The target is the histidine utilization protein HutD, or one domain of it: MTAAPMAAIPDHSRGDTAPSTSMRIVRGAALAAAPWKNGGGVTREVAVHPPGAGFDNFVWRVSVADVERSGPFSRFAGVDRTLVLLAGAGMQIADARGMAQTSLTAPFAFVQFPGELAIDAALVDGPTRDLNIMLRRGLATSAVELWHGPGEHRLDADTVLVFCAEGPIELTDGEGAFVRLDTMDTLRVDGARAWHCTVTGGGSAVAIGIRGAC

The starting binder is a nanobody: QVQLVESGGGLVQAGDSLRLACAASGILFILQTVGWFRQAPGKEREYIARINWSGTQTYYADSVKGRYTISRDNAKNTAYLQMNSLKPEDTANYYCAAGGRLSDLDRPEAWAYWGQGTQVTVSS

Here is the predicted structure of the unmutated complex.
Amino acid sequence: MTAAPMAAIPDHSRGDTAPSTSMRIVRGAALAAAPWKNGGGVTREVAVHPPGAGFDNFVWRVSVADVERSGPFSRFAGVDRTLVLLAGAGMQIADARGMAQTSLTAPFAFVQFPGELAIDAALVDGPTRDLNIMLRRGLATSAVELWHGPGEHRLDADTVLVFCAEGPIELTDGEGAFVRLDTMDTLRVDGARAWHCTVTGGGSAVAIGIRGAC
Amino acid sequence: QVQLVESGGGLVQAGDSLRLACAASGILFILQTVGWFRQAPGKEREYIARINWSGTQTYYADSVKGRYTISRDNAKNTAYLQMNSLKPEDTANYYCAAGGRLSDLDRPEAWAYWGQGTQVTVSS
């Protein structure tokens, strides 16, 4: 900040370029495994915004967890969560009193809830793998969909994540760029304005379109 | 034990409005996507509408778009279907459903929990 004078700062950003689309692959094999301190599972962060953000200041965060033991969900004030079952027999989710339960047991079954909710997971039969989407309430929204097999898709969001749940997936974007995703790979598209792609191959992906609220 | 109980059905005349309720117990209602389906005699169960956990996203089948409104009250563990401008072809047993897989939510097979249904009959 200049200490100085009353001179107006010219606005040179008007009419420059629109933000460009960028695409990159986040390989599942390169994701850092973060074991939980209690030994109950492992989390791998797929993507976060802003870059390098931690739990105190992310706007949104996407991760994959391998849940190995029953136990309470961590609580995250001011965060809305989506949880998608990717693998395993699933879990029963109960409130702290055990009076009500919800099953997360079918392939790609999902729940959404406020991160403040006090709930416990009871694994049905062995470990699960879950996709976890966290959005800071009021700062971001998301649209989540499953892509299965060949198809054409169009999304318009600040960021699109195409998480490969069952690989391989081959896709070509609207500019002819070719991408191959194996299981646990993610295509990240920033500046996804009217982004479209053609998917070939028989795999499945969870596609996440994320928009900032401000 | 999970229960979904529909209420508010009945006999009405064409052009009337009706409000259905789906009261949930034994389930963590706030975690649920909630949907409405209907089934006329001799027909398959037809997707009508769904609403996300917070009530901020709603979706409708083309056959009812503009006439039906889905809503929810998480404090009461209840979802609602407001049906306006009813037609004889809306006559059906109406079911609420909860839970679901990420895709295929317009199909009955994607939903984990079902109510017993409430009958709506629209006379001309």

Both chains are numbered sequentially, without an antibody numbering scheme. All structures and binding outcomes are computational estimates, and none has been measured.

The site consists mainly of target strands. In CDR1, binder L28 and L31 pack around target I93 and T102, while W53 in CDR2 lies against target D80 and Q112 through P114. In CDR3, binder L102 occupies a largely hydrophobic patch that includes target V84, F108, F110, V144 and V206. Each design is compared with the baseline, the best sequence up to that point.

## Design 1: G26I/I30S

The G26I/I30S variant is predicted to bind far more weakly than the baseline, and no reliable complex emerges. Binder G26 had only grazed target A100 and Q101, while I30 had packed against target P114 and L117. Either added bulk at 26 or lost hydrophobic contact at 30 could be responsible.

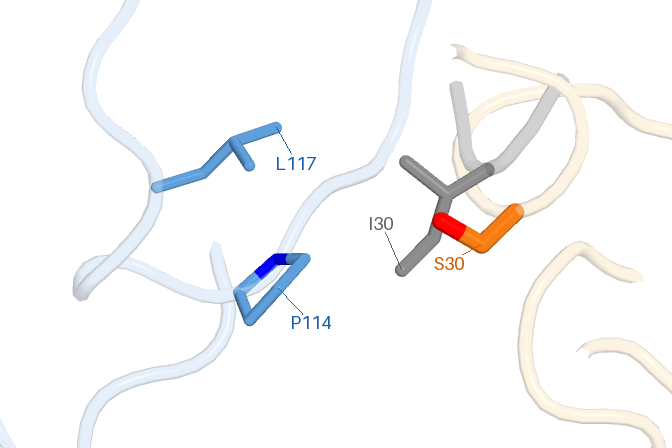
I30S near target P114 and L117, with the old side chain in gray, the new one in orange and target residues in blue. Here and below, any dashes link polar atoms that lie close in one sampled model; only those that persist from model to model count as bonds in the text.

## Design 2: L102F

With L102F, the modelled hold on the target loosens greatly, leaving no dependable pose. The leucine had filled the patch around target V84, F108 and F110 and formed a backbone hydrogen bond with F108. Phenylalanine is also hydrophobic, so its larger, rigid ring probably has the wrong shape.

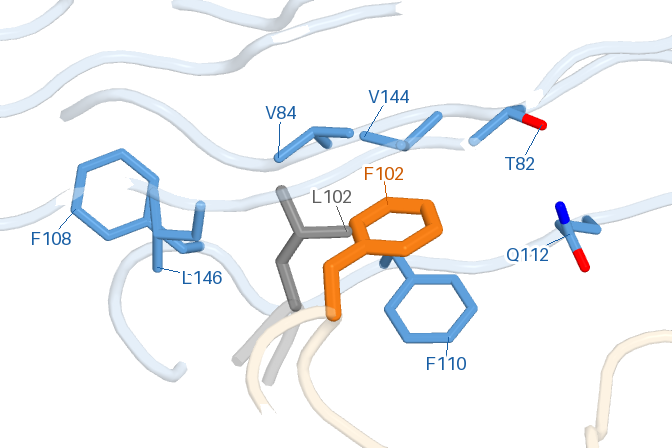
L102F among target V84, F108, F110 and V144.

## Design 3: I27L/R101F

After I27L/R101F, predicted affinity is much lower. Binder position 27 remains marginal to the interface, and F101 adds target A109 to the arginine's contact with A106. Binder L31 loses its packing on target T102, but these small shifts do not explain so large a drop.

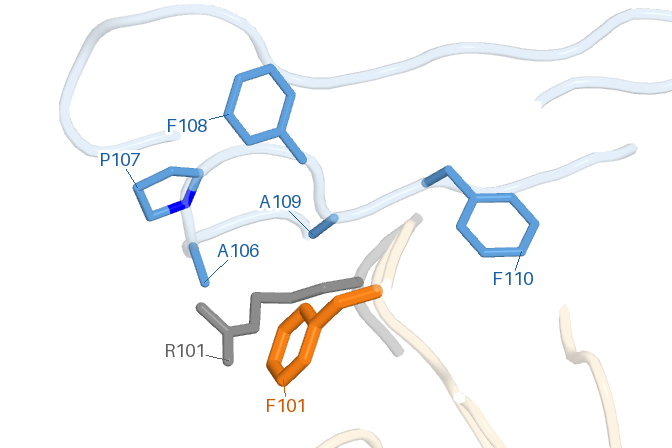
R101F beside target A106 through F110.

## Design 4: Q32Y

For Q32Y, computed binding is sharply down. The tyrosine hydrogen-bonds to target T102, as the glutamine did, and also packs against it. The contacts show no loss, although a bulky ring may be hard to accommodate at this polar spot.

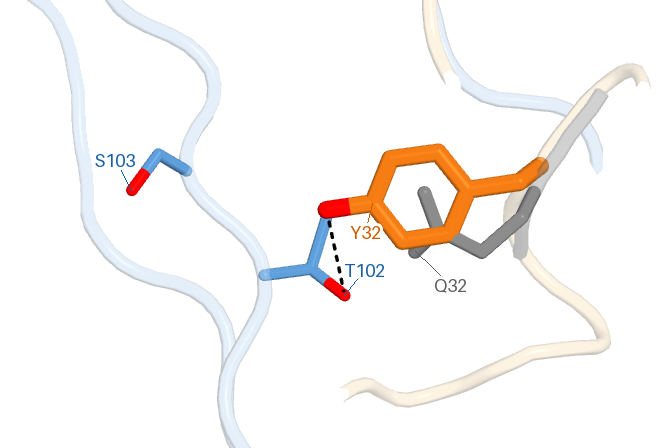
Q32Y next to target T102 and S103.

## Design 5: Q32N

Predicted binding by the Q32N variant surpasses that of the baseline. Asparagine keeps the hydrogen bond to target T102. Binder L31 gains a backbone hydrogen bond with target Q112, while binder I30 loses contact with target L117. The shorter amide may let CDR1 settle closer to the strand, consistent with the poor result for tyrosine. Q32N enters the baseline.

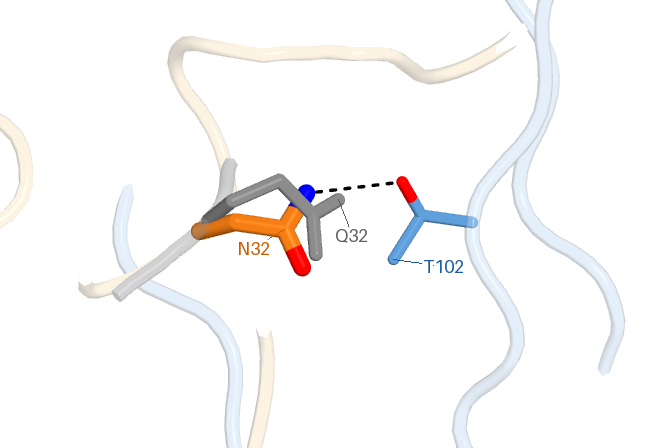
Q32N next to target T102.

## Design 6: L28Y/Q57S

The L28Y/Q57S variant is expected to bind more weakly than the baseline. Binder Y28 keeps the leucine's contacts, reaches target L117 and I119, and adds a backbone hydrogen bond with target Q101. However, binder S57 lacks the glutamine's hydrogen bond to the target S142 backbone, and binder L31 leaves target T102. Wider contact at 28 does not yield a net gain in this pair.

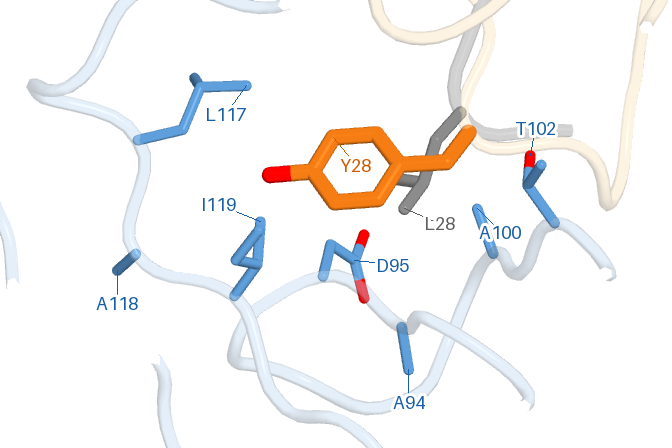
L28Y among target D95, A100, T102, L117 and I119.

## Design 7: W53M/G100V

With W53M/G100V, the predicted hold loosens drastically, and the binder cannot be placed reliably. Binder W53 had offered a broad ring to target D80 and Q112 through P114, and binder G100 had formed a backbone hydrogen bond with target F110. Losing the ring or crowding that bond could each be costly.

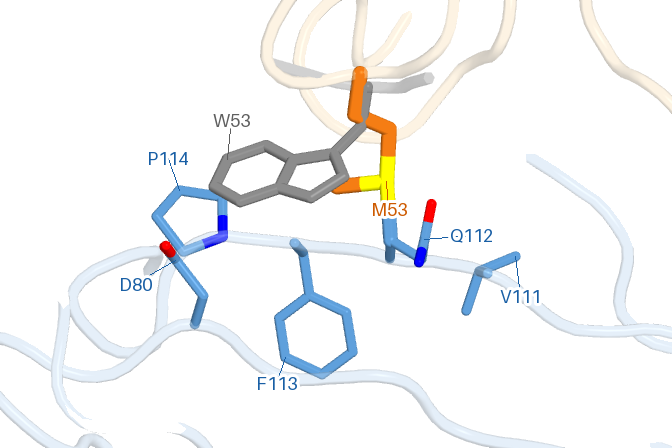
W53M against target D80, Q112, F113 and P114.

## Design 8: G26S/G100N

After G26S/G100N, computed affinity is far lower. Binder N100 retains the backbone bond with target F110, but S26 loses the one that glycine makes with target Q101 in the baseline. Binder L28 and L31 both leave target I93, and L28 loses its hydrogen bond to target T102. Either replacement could have unsettled CDR1.

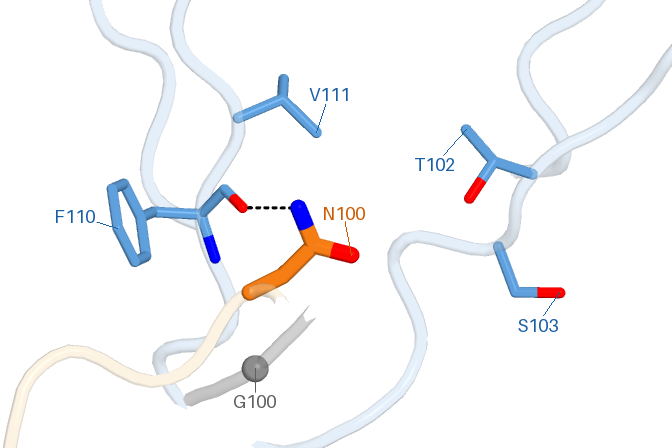
G100N near target T102, S103, F110 and V111.

## Design 9: G100S

For G100S, predicted binding is down. The backbone bond with target F110 persists, so the contacts give no explanation. Since even a small side chain is unfavorable on its own, the position may need glycine's compactness or backbone freedom.

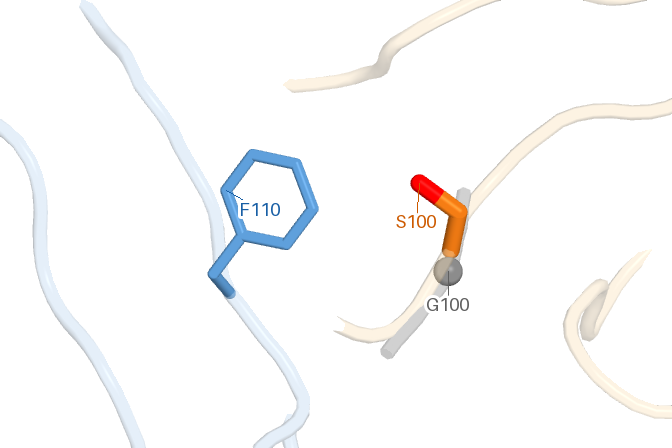
G100S beside target F110.

## Design 10: L31W/G100V

Modelled binding by the L31W/G100V variant falls far behind that of the baseline, with no credible pose. Binder L31 had nestled among target I93, T102, V111 and F113, where tryptophan may be too large. The simultaneous loss of binder G100 prevents a separate judgment of it.

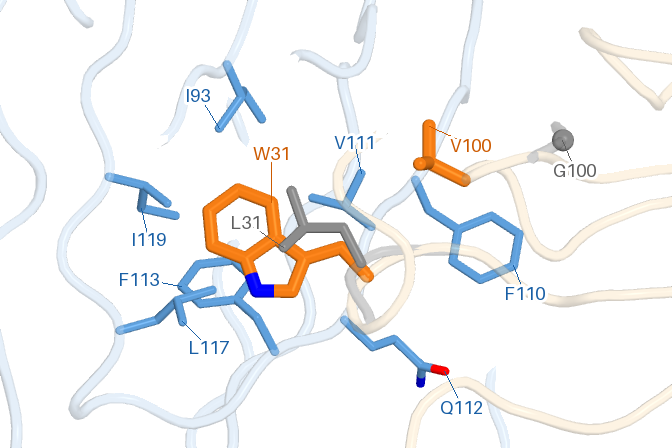
L31W/G100V laid onto the baseline pose, near target I93, F110, V111 and F113.

## Design 11: L28I/L31M

The L28I/L31M variant is predicted to bind more tightly than the baseline. Binder I28 preserves the leucine's packing and adds a backbone hydrogen bond with target Q101. Binder M31 gives up target T102 but extends to L117 and I119. Isoleucine's preference for extended backbones and methionine's flexible reach may both help, though neither is tested alone. Both are carried forward.

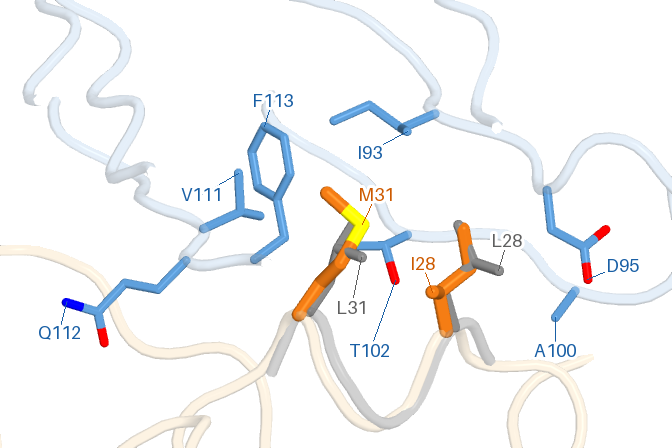
L28I/L31M among target I93, D95, A100, V111 and F113.

## Design 12: Q57S/R101G

With Q57S/R101G, the computed hold is essentially unchanged. Binder position 57 loses its bond to target S142, and position 101 its packing on target A106 and A109. Binder M31 and L102 lose their backbone bonds, and M31 leaves target I119. The contacts do not explain this tolerance, but neither original side chain appears essential. The baseline is retained.

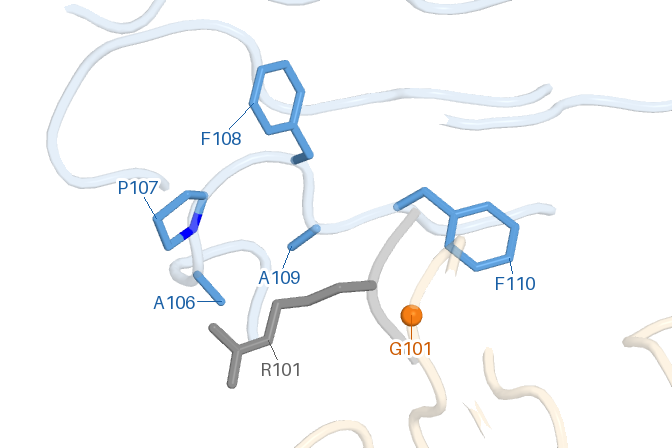
R101G beside target A106 through F110.

## Design 13: I27W/I28V

After I27W/I28V, expected affinity is much lower. Binder W27 stays peripheral, while V28 loses packing on target I93 through D95 and hydrogen bonds to target Q101 and T102. Binder G26 also loses its bond to target Q101, and binder Y113 switches its bond from target S103 to T102. Valine may be too short to anchor the loop, although the tryptophan could contribute.

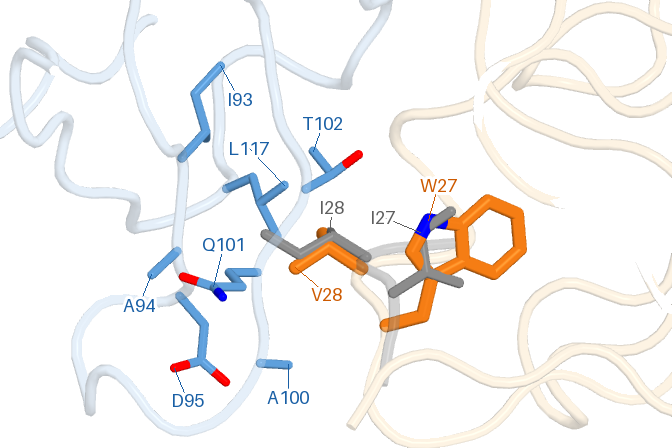
I27W/I28V near target I93 through D95 and A100 through T102.

## Design 14: T33P/A112F

For T33P/A112F, predicted binding is up. Binder P33 packs against target F110, which the threonine only brushed. In CDR3, F112 covers target A106 and A109, where the alanine had no stable contact. Either new nonpolar contact could account for the gain, and proline may also stiffen CDR1. Both replacements join the baseline.

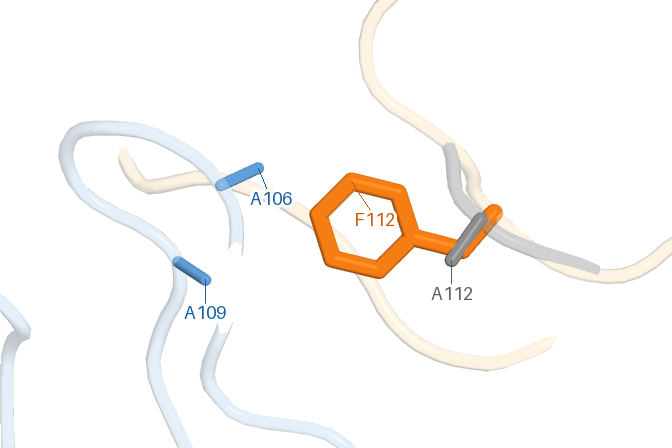
A112F against target A106 and A109.

## Design 15: R101N/F112D

Computed binding by the R101N/F112D variant trails that of the baseline. Binder N101 packs on target F108 and A109, which the arginine only skims in this baseline, but binder D112 loses the ring's contact with target A106 and A109. A short, charged side chain probably suits these alanines poorly, though the effect is not isolated.

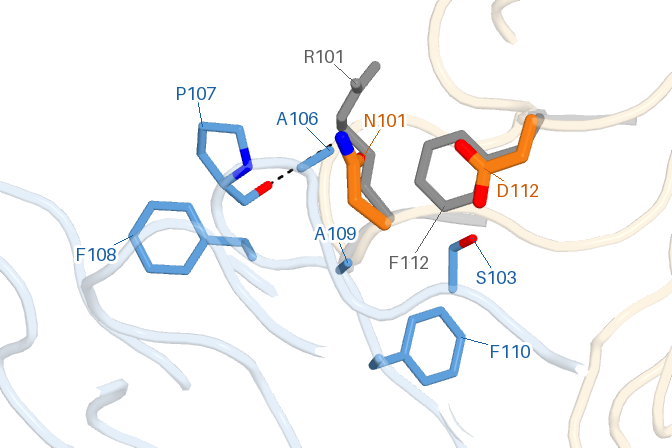
R101N/F112D near target A106, F108 and A109.

## Design 16: G100R/Y113R

The G100R/Y113R variant is predicted to bind far more weakly than the baseline, and its pose is unresolved. Binder G100 had bonded to the target F110 backbone, and binder Y113 to target S103. The result fits a need for glycine at 100, but losing the tyrosine may also matter.

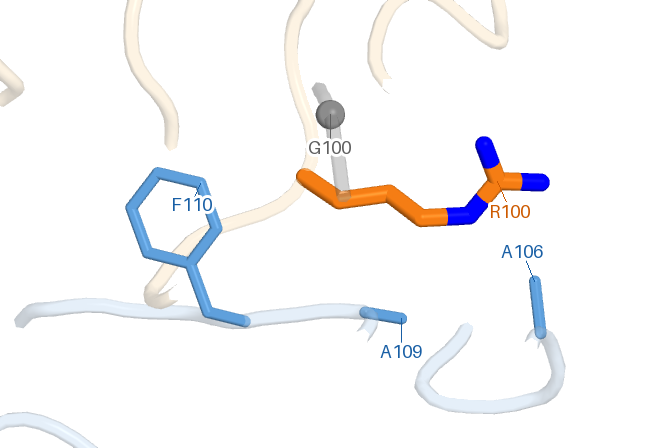
G100R laid onto the baseline pose, near target A106, A109 and F110.

## Final design and site preferences

The best sequence is design 14, carrying L28I/L31M/Q32N/T33P/A112F: QVQLVESGGGLVQAGDSLRLACAASGIIFIMNPVGWFRQAPGKEREYIARINWSGTQTYYADSVKGRYTISRDNAKNTAYLQMNSLKPEDTANYYCAAGGRLSDLDRPEAWFYWGQGTQVTVSS

Its interface is modelled with confidence, and its predicted binding is far stronger than that of the starting nanobody.

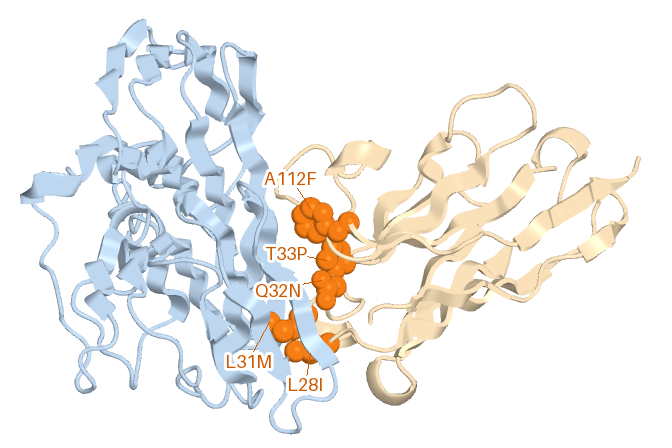
The final complex, with the target in pale blue, the binder in pale orange and side chains that differ from the start as orange spheres.

The predictions favor a binder that joins backbone hydrogen bonding to closely fitted hydrophobic packing. Binder G26 and I28 bond to the backbone of target Q101, while binder M31, G100 and L102 pair with target Q112, F110 and F108, respectively. Single replacements give the clearest preferences: a short amide at binder position 32, glycine at 100 and leucine at 102.

Paired replacements support isoleucine at binder position 28 and methionine at 31 around target I93, with proline at 33 against target F110 and phenylalanine at 112 over target A106 and A109. Binder I30, W53, L105 and Y113 complete the interface, although their individual value is untested, while Q57 and R101 appear dispensable.

The predictions argue against aromatic rings at binder positions 32 and 102 and any tested side chain at 100. Less certainly, they disfavor replacing G26, shortening position 28 or placing aspartate at 112. Extra contact alone does not ensure better predicted binding.